The target is a DUF4309 domain-containing protein from an unclassified Butyrivibrio: MIKRTISTLLLASAMMITIVGCSNSATEEDTTEIEEASDSDPDNTHELTDDAFLYNGNKISILNDAAITLGYLGDYDADKSSTGSDYKNYLFDNGKIDFATNVIDGKEAPVDIGIFSPDIKTSRDVGVGSTKDEITGAYGDPDTKTDDGLIYTIEYQFDTYNITFRFDDTKAKVDMVLYTNSYYHSKTAFS

The starting design is a 64-residue minibinder: MTPEDKQRVYDQMLAEARRYLGGDPEKLAEAIEILEAMLAAPNRREYLQYEFQIYNALRAGARQ

The binder's third helix lies across target strands that carry Y87, N89, D98, R166 and L178, reaching loop residues F116 and F190, while its other two helices touch the edges of the site. Every structure here, and the effect of every substitution, is computed rather than measured. Each design is compared with the reference, the best design up to that point.

Is the Q49E/F52Y/R59K design a stronger binder than the starting one? No, it is predicted to be much weaker. In the reference, Q49 hydrogen-bonds to the backbone of target G95, F52 nestles among target residues including D98, F116 and L178, and R59 hydrogen-bonds to target H185. A new negative charge and a hydroxyl near D98 could both be unwelcome, but the design has no reliable pose, and the three effects cannot be separated.

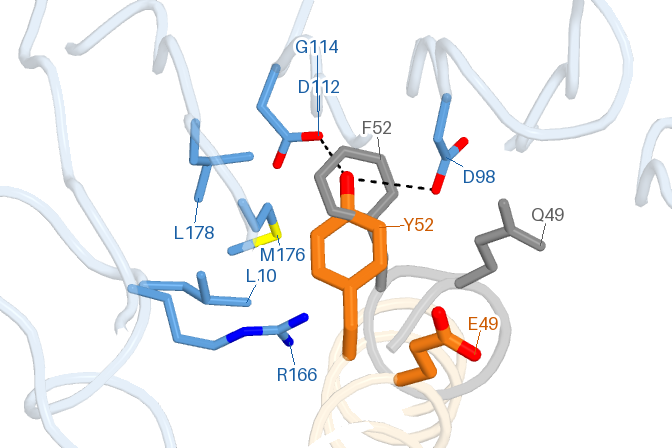
F52Y and Q49E near target D98, D112 and L178, with old side chains in gray, new ones in orange and target residues in blue. Only one of the repeated predictions is pictured each time, with dashes for its possible hydrogen bonds; the description keeps to bonds found in a majority of the models.

Does D5N/R45Y/A57S strengthen binding to the target? No, predicted binding gets far weaker. D5 rests on target L150, R45 lies along target K96 and F116, and A57 touches target Y87. Serine would put a polar group against that aromatic ring, and tyrosine is less adaptable than arginine. With no dependable placement for the binder, these remain guesses.

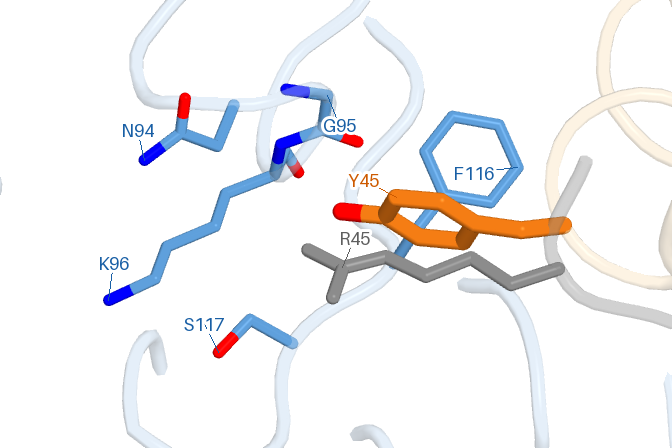
R45Y beside target G95, K96 and F116.

Might R45E/R59N/A62H make this a weaker binder? Yes, much weaker in the model. The substitutions reverse the charge at 45, shorten the side chain that reaches target H185 and T188, and enlarge an alanine that sits against target F190. Any of them could disturb the fit, and the pose is again too uncertain to say which does.

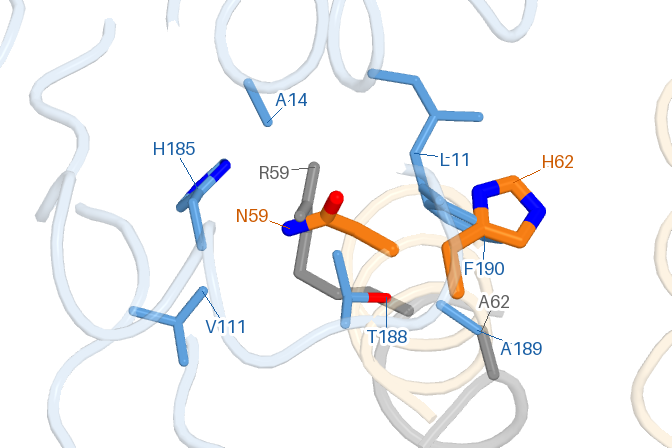
R59N and A62H near target H185, T188 and F190, with the variant laid onto the earlier design's pose.

What impact does Q53R have on binding strength? Predicted strength increases. The glutamine only leans on target N89. Arginine keeps that contact, adds a hydrogen bond to the backbone of target K80 and forms a salt bridge with target D98. Its longer reach and positive charge seem to suit this polar patch. Q53R becomes the reference.

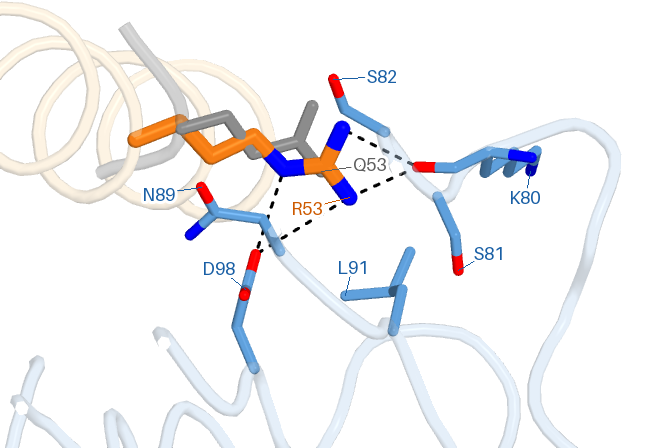
Q53R among target K80, N89 and D98.

Does the Y55K design bind less well than the reference? Yes, far less well, by prediction. In this reference, Y55 packs against target A12 and S13, whereas lysine finds no lasting partner. The binder shifts, and its N56 loses contact with target Y87 and T101. A broad ring probably supports the helix in a way that a flexible, charged chain cannot.

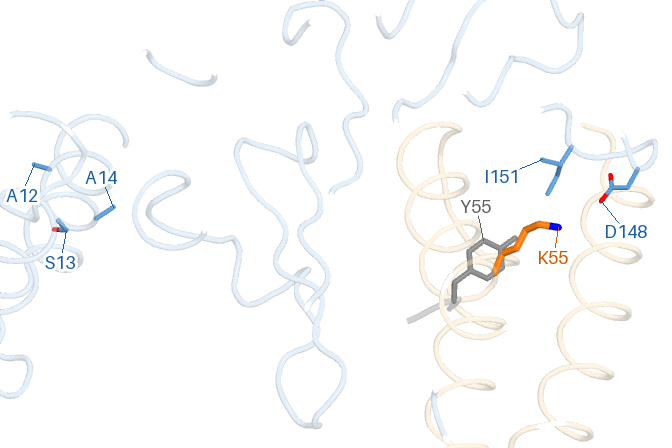
Y55K near target A12, S13 and A14.

What is the consequence of A60E? Sharply reduced binding is expected. A60 sits against target Y87, but glutamate makes no stable contact. The pose moves, breaking the salt bridge from binder K27 to target D86 and the hydrogen bond from binder E30 to target Y87. Repulsion between the new carboxylate and nearby D86 is a plausible cause.

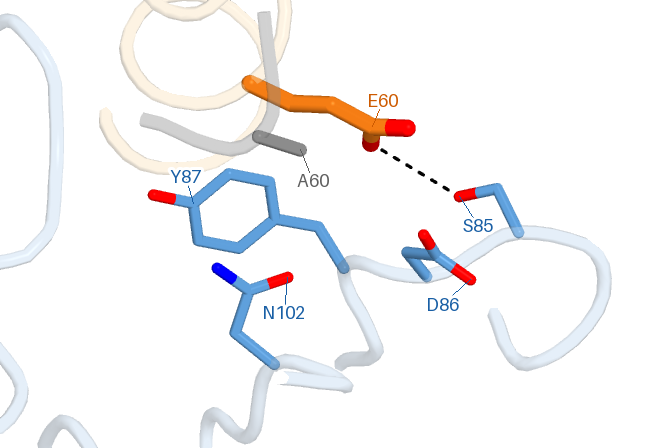
A60E next to target D86 and Y87.

Is the E30T design stronger than the reference? No, it is modelled as much weaker. From the second helix, E30 hydrogen-bonds to target Y87, and threonine appears too short to do the same. The binder repositions, gaining a salt bridge from its E46 to target K80 but losing the one from its K27 to target D86, along with N56's contacts to target Y87 and N89. E30 may help hold this end of the interface in register.

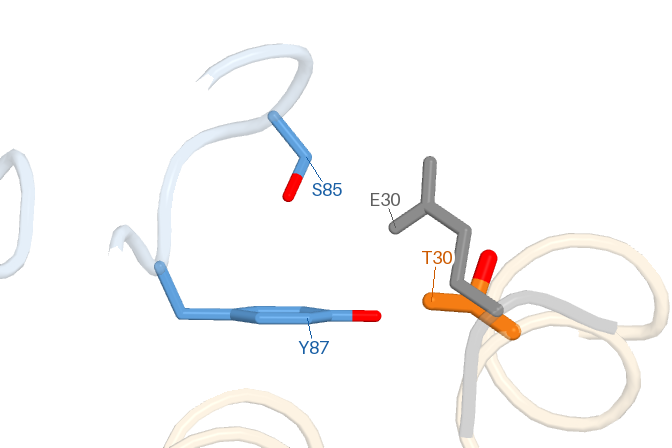
E30T facing target S85 and Y87.

Does M13F/R45Q/A57L strengthen binding? Yes, the prediction is for stronger binding. M13 packs on target L9, while F13 only grazes target L10. Q45 stays against target F116, and its backbone hydrogen-bond partner is G95 where the arginine's was F116. L57 offers target Y87 more nonpolar surface than alanine does, an appealing explanation, though no substitution is tested alone. The design improves even though binder R53 loses its salt bridge to target D98, and all three substitutions carry forward.

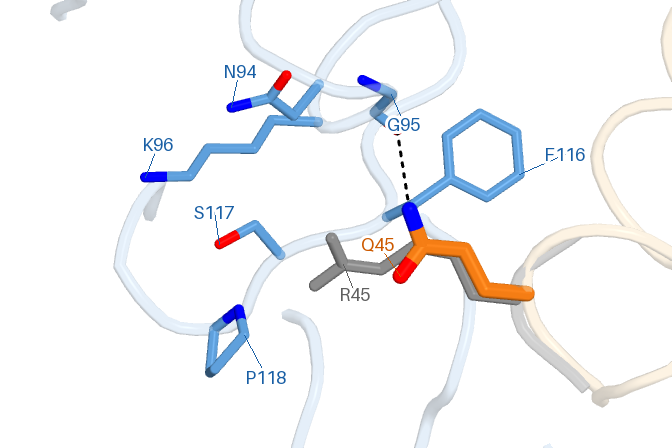
R45Q beside target G95 and F116.

Could F52M make this a weaker binder? Not weaker; it is predicted to be stronger, in fact. Methionine keeps the phenylalanine's packing on target D98, G114, F116 and L178, but gives up A100, D112 and I113. Nearby, binder L48 gains contact with target M176 and binder Q49 with target L91. A flexible hydrophobic chain may let the helix settle more comfortably than a rigid ring does, even while touching fewer residues itself. F52M joins the reference.

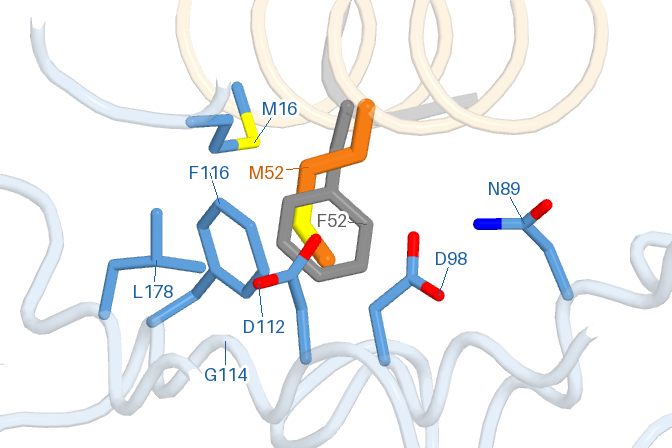
F52M among target D98, G114, F116 and L178.

How does Q12E affect binding strength? Computed strength is essentially unaffected. Q12, on the first helix, has no consistent partner in the reference, and glutamate picks up some packing against target I6. That peripheral contact seems to count for little, and the reference keeps its glutamine.

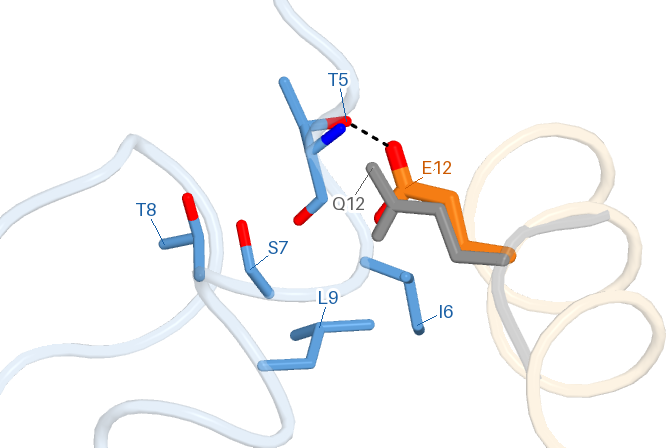
Q12E near target I6 and L9.

Does the R8N design bind less well than the reference? No, it is expected to bind about as well. R8 has no firm hold on the target, and asparagine merely brushes target I2, so there seems to be little at stake. As with Q12E, the hydrogen bond from binder K27 to target S85 disappears at no evident cost. The reference is unchanged.

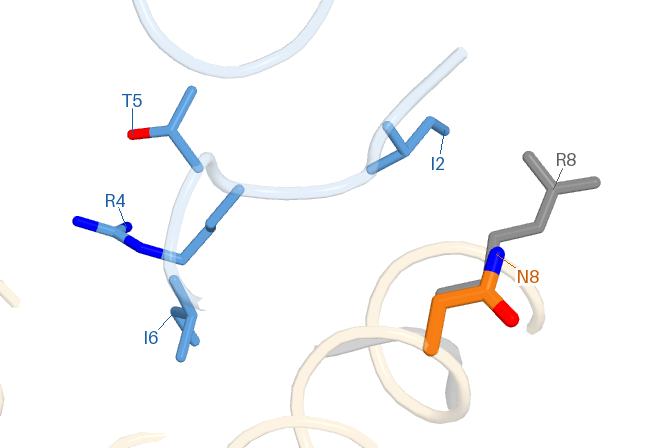
R8N near target I2 and R4.

What follows from F13E/Y20R/R53K? Greatly reduced binding, according to the model. F13 has no regular target contact, while E13 packs on target L10. Y20 rests on target F190, but R20 leaves it and only skims target L11. K53 keeps the arginine's contacts with target K80 and N89 and hydrogen-bonds to S82. Trading two aromatic residues for charged ones may cost packing, both on the target and within the binder, but the blame cannot be assigned to any one substitution.

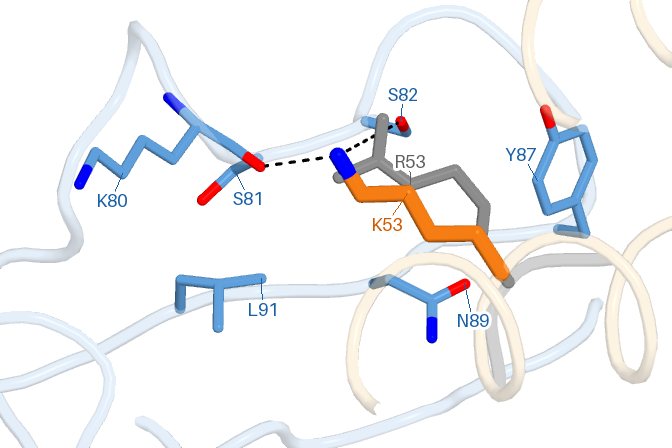
R53K among target K80, S82 and N89.

Is the R44M design a stronger binder than the reference? No, the two are predicted to be roughly equivalent. R44 forms salt bridges with target D169 and D175 and hydrogen-bonds to the backbone of target F167, but it also sits close to the positively charged target R166. Methionine keeps only the packing on D175. Relief from repulsion may offset the lost attraction, or these salt bridges may simply be worth little. R44 stays.

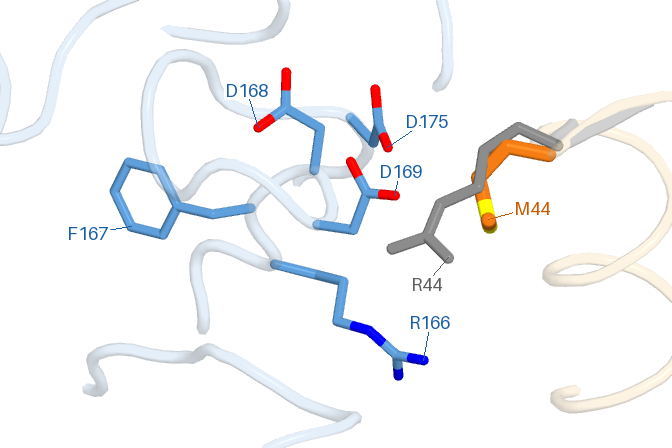
R44M near target R166, D169 and D175.

Does Y20R/R44Y/M52P strengthen binding? No, modelled binding gets far weaker, and no trustworthy pose emerges. The substitutions remove the ring that meets target F190, the charge that pairs with target D169 and D175, and the methionine against target F116 and L178. Proline is a natural suspect because it disrupts backbone hydrogen bonding in the middle of the main binding helix. However, Y20R also appears in another much weaker design and may share responsibility.

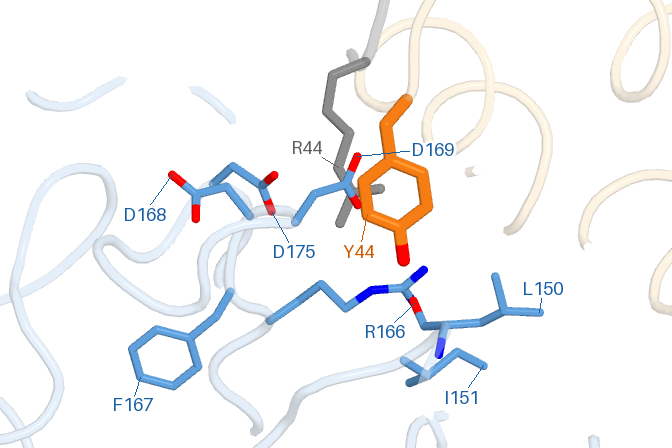
R44Y near target R166, D169 and D175, with the variant laid onto the earlier design's pose.

Might A60I weaken this binder? Not weaker, just about equivalent in the prediction. Isoleucine keeps the alanine's contact with target Y87 and adds packing on target D86, while binder K27 loses its salt bridge to D86. Set beside A60E, this suggests that the position has room for a larger side chain, and that glutamate's trouble is more likely its charge. The reference keeps alanine.

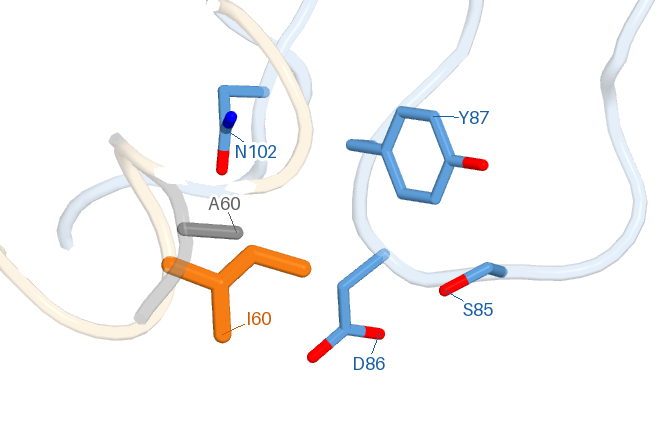
A60I next to target D86 and Y87.

The best design overall carries M13F/R45Q/F52M/Q53R/A57L, with a confidently modelled interface and far stronger predicted binding than the start: MTPEDKQRVYDQFLAEARRYLGGDPEKLAEAIEILEAMLAAPNRQEYLQYEMRIYNLLRAGARQ

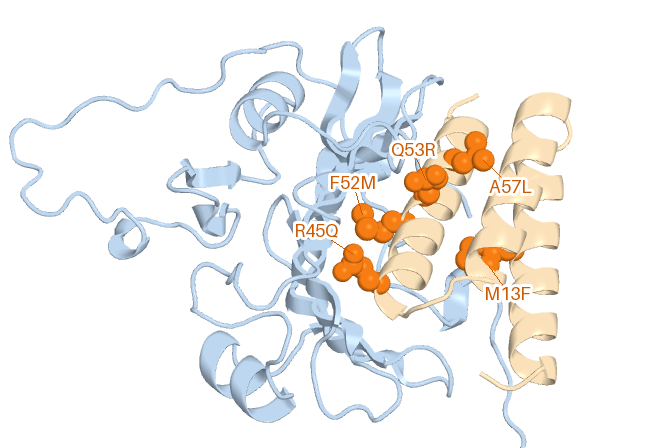
The final complex, with the target in pale blue, the binder in pale orange and side chains that differ from the start as orange spheres.

For this target, the predictions favor an intact third helix with a flexible hydrophobic residue at 52, where methionine outperforms phenylalanine against target F116 and L178. They favor a long, positive arginine at 53, reaching target K80 and N89. Between them and the helix's end, binder N56 makes hydrogen bonds to target K88, N89, T101 and N102, although it is never varied.

Around target Y87, the preferred arrangement has glutamate at binder position 30, alanine or isoleucine at 60, and leucine at 57, the last supported only as part of a group. Tyrosine is favored at 55, where it meets target F190 in the final complex, and Y20 on the same target residue looks worth keeping on less direct evidence. Binder positions 8, 12 and 44 tolerate the alternatives tried. The predictions argue against a negative charge at 60, lysine at 55, a short side chain at 30 and, less certainly, proline within the binding helix.